# Mutating a helical minibinder against bacterial pseudouridine synthase

## The starting design

The starting design is a 68-residue minibinder whose two helices lie against strands and loops of a bacterial pseudouridine synthase.

Target: MTLRPPSNIARQSSSAGVSLCRALSKLGLCSRKQAELLVAEGRVRVGGKVIRNGSVRVDPGRDRITVDDRRVVAERKVYLMINKPRGLVTTRDDPQDRGTVYDCLTGLDLPFVSPVGRLDKASEGLLLMTNDTRWANGLLDPSSHVAKTYHVQIGALRDEAMLARFRAGVTVDGELLTARSIEILRSGTRTAWLEIVLDEGRNRHIRRLFGAYDVEVLRLVRVAIGSLQLGDLAKGKARHLTADELALFA

Starting binder: MTIEELEAALRRAKGQHQFAKLFLREVIEEKKEGSATPEDVQDQKDFVVWRKQNAESTARQLAEALAQ

Folding the sequences together gives this model.
Amino acid sequence: MTLRPPSNIARQSSSAGVSLCRALSKLGLCSRKQAELLVAEGRVRVGGKVIRNGSVRVDPGRDRITVDDRRVVAERKVYLMINKPRGLVTTRDDPQDRGTVYDCLTGLDLPFVSPVGRLDKASEGLLLMTNDTRWANGLLDPSSHVAKTYHVQIGALRDEAMLARFRAGVTVDGELLTARSIEILRSGTRTAWLEIVLDEGRNRHIRRLFGAYDVEVLRLVRVAIGSLQLGDLAKGKARHLTADELALFA
Amino acid sequence: MTIEELEAALRRAKGQHQFAKLFLREVIEEKKEGSATPEDVQDQKDFVVWRKQNAESTARQLAEALAQ
Repeated sequence: MTLRPPSNIARQSSSAGVSLCRALSKLGLCSRKQAELLVAEGRVRVGGKVIRNGSVRVDPGRDRITVDDRRVVAERKVYLMINKPRGLVTTRDDPQDRGTVYDCLTGLDLPFVSPVGRLDKASEGLLLMTNDTRWANGLLDPSSHVAKTYHVQIGALRDEAMLARFRAGVTVDGELLTARSIEILRSGTRTAWLEIVLDEGRNRHIRRLFGAYDVEVLRLVRVAIGSLQLGDLAKGKARHLTADELALFA
Repeated sequence: MTIEELEAALRRAKGQHQFAKLFLREVIEEKKEGSATPEDVQDQKDFVVWRKQNAESTARQLAEALAQ
């Protein structure tokens, strides 16, 4: 049973604003989990009053929020890309203490940023990071149909009919997995490289697609999101998007 | 193709060529570490050449369209 607080300094409009913890995160101060700790420790004030309930609704554009007596204001917006190496998980805090994509940001002077989507631990390549939640949500919205382009290494192509099946789409566990396109980049006696364009990001989409016919994915690299190319960004490195690159998503 | 479409295709082709060159450097390091073969390196070298030629072809198409 969750007790509702009595009438408090937060306004009674439960449908307006956002939770205090979400507000702190959206302003770029910290993660939502970190906000919960700050609030529980009595370090957060709204309108001058200490608030210990992170679920209290606030309007970050109108309410005065402070942490440790410092006014919380919106951080400057940043937009980054990384070239994710395999072996890193797409999370800020990993309970299993594994390496994360934030290792690629070491030494950069950044406000708090979050990944836009994710890449599997075993996958590599282009991953976006930002503190602009509206921009991020626009890219992640399935209705945006933002294309993602992958280079995929598989074992040698032995049967052209197999490729035709993947192009037609494959039902896995009752779910139809499709791709916008699948093209051969190069093919040899040991392995083949494919270019695969997806309009959607289903869980382990490419690996499940090929797994349905026992085709092993040896390497999977995301090389583009929409028109943005990974280009020459070195593995494990990050950089800011240029103005021209950011405009590709407008 | 329109001029705008050719410009976008050229940006994509240049990005693809840049990535192929970067990936060649990665494959060369993997060969030194024993996780890639000399054939892997040669295959990637050939792919870099193909990407370069594709970008050059796209640039010529754009130049021709602009001259009209």

Every structure here is predicted, and every verdict on binding is computed from those structures rather than measured.

On binder helix 1, F19 sits among the target's H151, V221, V223, L230 and G231, and its backbone hydrogen-bonds to that of G231. Binder F23 rests on target W193 and R219, while Q18 and L22 lie along the target loop from G231 to A234. Binder E26 forms salt bridges with target R219 and K235, despite the target's like-charged E124 nearby, and binder E30 also pairs with R219.

On helix 2, D40 forms a salt bridge with target R190, Q44 hydrogen-bonds to target R186, and F47 leans on target L185 and R186. Each variant is made from, and compared with, the best design so far, called the working design.

## D40A

The D40A variant is predicted to bind far less avidly than the working design. Alanine removes the carboxylate that pairs with target R190, and the binder can no longer be placed reliably. Losing a negative charge near that arginine is a plausible cause. D40 stays.

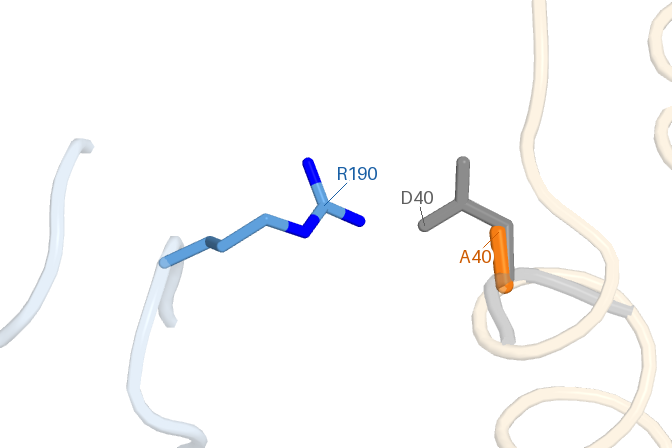
D40A is laid onto the earlier pose near target R190, with the old side chain gray, the new one orange and target residues blue. Each close-up shows one of several predicted models, with close polar atoms joined by dashes; some don't hold up in repeat predictions, and the text doesn't count them.

## L22I

What L22I does to predicted binding is weaken it sharply. Leucine lies against target D232 and A234, whereas the variant finds no dependable position. Isoleucine is the same size but branches closer to the backbone, which suggests that shape matters here. L22 stays.

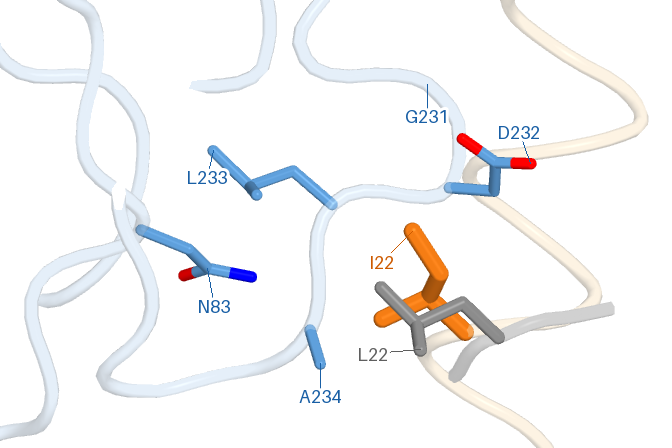
L22I is overlaid on the earlier pose beside target D232, L233 and A234.

## D40G

If you make D40G, computed binding drops steeply. The pose is uncertain, and glycine, like alanine, offers target R190 no charge. Its flexibility may also loosen helix 2, although the lost charge would account for both results. The mutation is discarded.

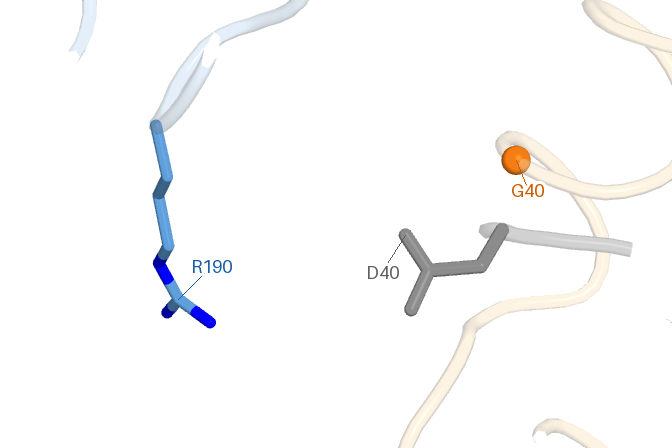
D40G is shown with target R190.

## F23V

Following F23V, the complex is predicted to be much less stable. Phenylalanine lays its ring against target W193 and R219, and the short, branched valine probably cannot reproduce that fit. No trustworthy pose emerges, and F23 stays.

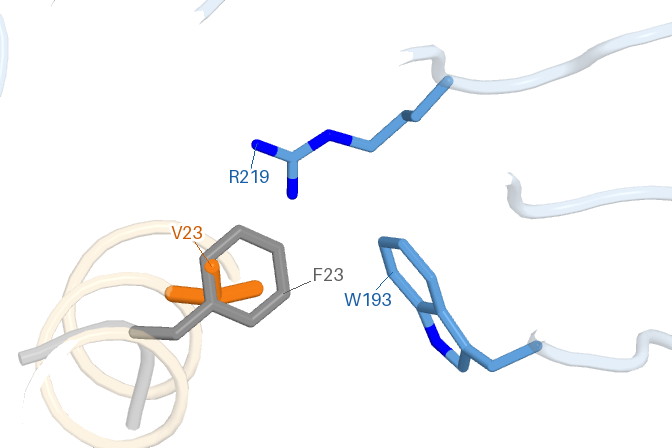
F23V is shown with target W193 and R219.

## E26Y and R60A

With E26Y and R60A together, modelled binding worsens greatly. Tyrosine gives up the salt bridges to target R219 and K235, while binder R60 has no lasting target contact to lose. E26Y is thus the likelier cause, but the pose is unresolved and neither mutation is tested alone. Both are dropped.

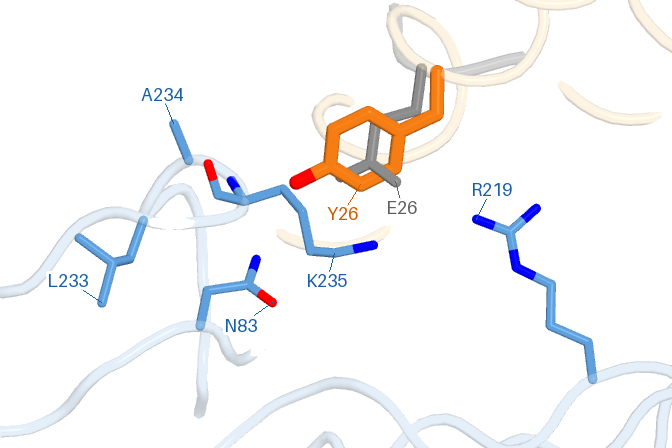
E26Y is laid onto the earlier pose near target N83, R219 and K235.

## T37Q

As for T37Q, the binder is expected to end up binding better. In the loop between the binder's helices, threonine only grazes target R190, whereas glutamine settles against it. The longer polar side chain probably supplies the necessary reach. T37Q enters the working design.

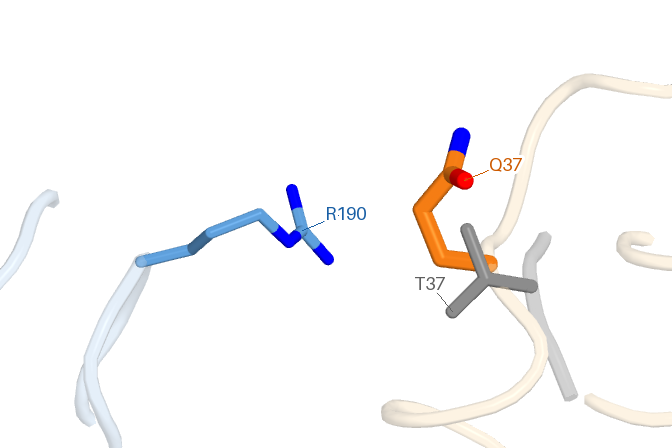
T37Q is shown with target R190.

## G15R

The G15R variant is predicted to bind much less avidly than the working design. This helix 1 glycine just brushes target Q229 and G231, and with arginine the binder has no clear placement. The helix may pass too close to the target loop to admit a large side chain. G15 stays.

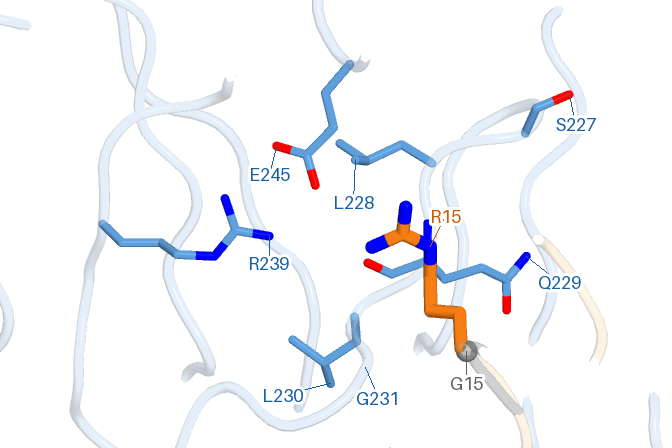
G15R is overlaid on the earlier pose near target Q229, L230 and G231.

## Q18M

What Q18M does is greatly weaken computed binding. Glutamine lies against target G231 and D232, while methionine leaves the pose in doubt. A polar amide may suit this stretch of backbone and acid better than a nonpolar chain of similar length. Q18 is retained.

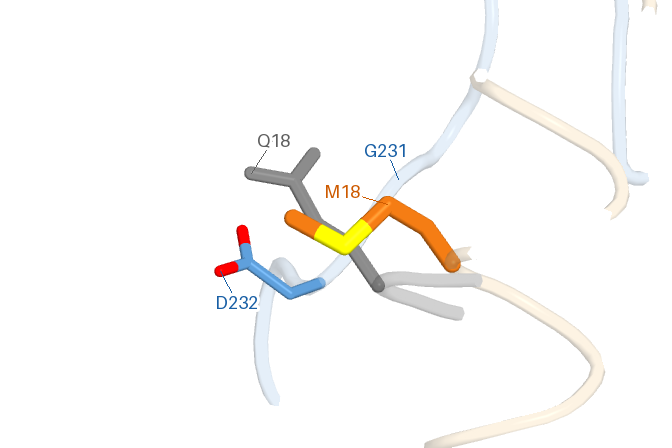
Q18M is shown with target G231 and D232.

## F23S and E30D

If you make F23S and E30D, predicted binding falls a long way. Serine removes the ring from target W193 and R219, and aspartate shortens an acid that reaches R219. No convincing pose results. Given F23V, losing the ring could be enough, so the effect of E30D is unknown. Neither is kept.

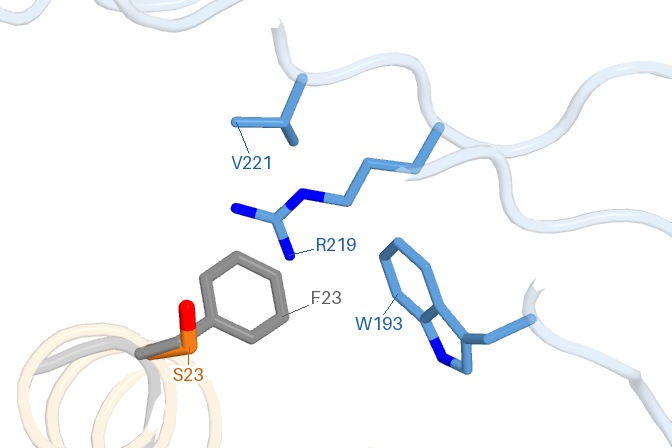
F23S is laid onto the earlier pose beside target W193, R219 and V221.

## F23D and Q37D

Following F23D and Q37D, the modelled complex is far less stable. The old side chains rest on target W193 and R219, and on target R190, respectively. Acids might seem good partners for those arginines, yet the binder finds no reliable position. Lost packing probably outweighs any attraction, though the two mutations cannot be separated. Both are discarded.

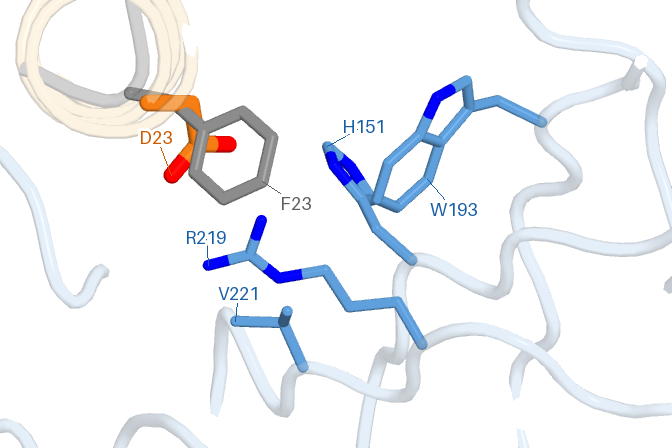
F23D is overlaid on the earlier pose among target H151, W193, R219 and V221.

## D43Q and F47Y

With D43Q and F47Y together, predicted binding improves. On helix 2, glutamine 43 still lies against target R186 but gives up the aspartate's salt bridge to it. Tyrosine 47 keeps the ring's contacts with target L185 and R186 while adding a hydroxyl. Elsewhere, binder R12 gains a salt bridge to target E195.

A small shift in how the binder sits could explain the gain, but neither mutation can be credited alone. Both join T37Q in the working design.

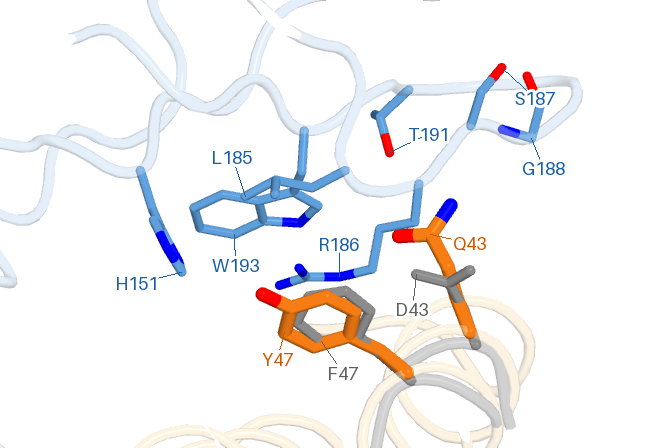
D43Q and F47Y are shown with target residues including L185, R186 and W193.

## Q37W

As for Q37W, the binder is expected to bind about as well as before. Tryptophan rests on target R190 as glutamine does, while the bridge from binder R12 to target E195 disappears. Extra bulk seems to offer no net benefit once the side chain reaches R190. Q37 stays.

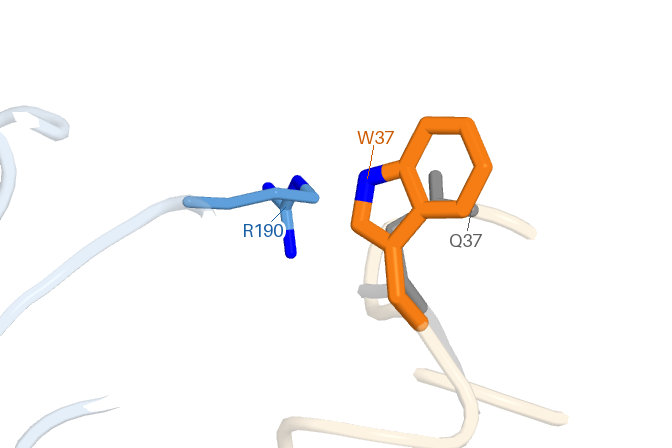
Q37W is shown with target R190.

## F23Y

The F23Y variant is predicted to bind far less avidly than the working design. Tyrosine still lies on target W193 and R219, so its own contacts do not explain the loss. Elsewhere, binder F19 loses its backbone hydrogen bond to target G231, and binder E39 loses a salt bridge to target R190. Binder R11 newly touches target L248, and binder Q16 hydrogen-bonds to target E195.

One inference is that the added hydroxyl fits poorly and nudges the whole binder. F23 stays.

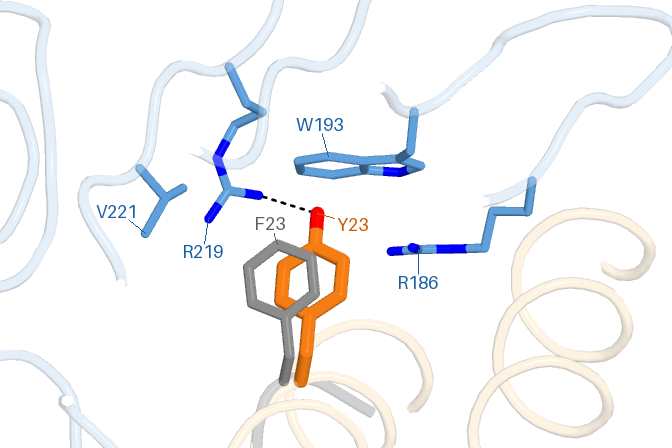
F23Y is shown with target R186, W193, R219 and V221.

## Q44E

What Q44E does to computed binding is strengthen it. Glutamine hydrogen-bonds to target R186, while glutamate lies against it and forms a salt bridge. Adding a complementary charge with little change of shape is the likely benefit. Binder R11 also gains contact with target L248, and binder F19 no longer presses on target G231. Q44E is carried forward.

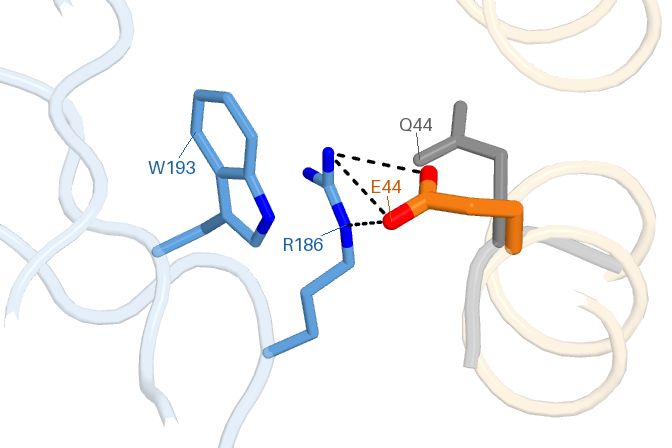
Q44E is shown with target R186 and W193.

## D40E

If you make D40E, predicted binding stays about the same. The longer glutamate loses the salt bridge to target R190 and has no persistent partner, so that bridge appears dispensable in this design. The contrast with alanine and glycine suggests that a nearby negative charge suffices, although those mutations belong to the starting design, which may be less tolerant. D40 stays.

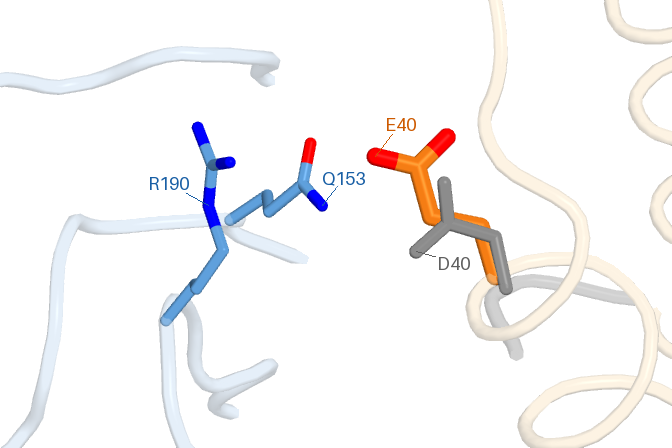
D40E is shown with target Q153 and R190.

## The final design

The best design overall carries T37Q, D43Q, Q44E and F47Y. It is predicted to bind far better than the start, and its interface is modelled with confidence.

Final binder: MTIEELEAALRRAKGQHQFAKLFLREVIEEKKEGSAQPEDVQQEKDYVVWRKQNAESTARQLAEALAQ

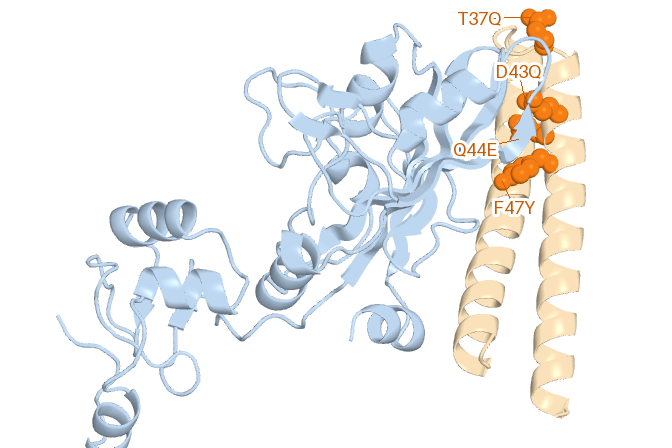
The final complex shows the target in pale blue and the binder in pale orange, with the side chains changed from the start as orange spheres.

## What this target wants from a binder

The predictions favor an aromatic core on helix 1, with F19 against target H151, V221, V223 and L230, and F23 against target W193 and R219. F19 is untested, but position 23 prefers phenylalanine to every replacement tried, even tyrosine. Along the target loop from Q229 to A234, they favor a tiny G15, a polar Q18 and leucine rather than isoleucine at 22.

Around this core, they favor acids facing the target's basic residues: binder E26 and E30 at R219, E26 also at K235, E44 at R186, and either acid at position 40, near R190. The case for E26 and E30 rests only on contacts and paired mutations. Glutamine suffices at binder position 37, and Q43 with Y47 is favored as a pair beside target R186.

The changes to avoid, on these predictions, are shrinking or hydroxylating the binder's F23, crowding position 15, making 18 nonpolar, moving the branch at 22, and replacing the acid at 40 with a small neutral residue.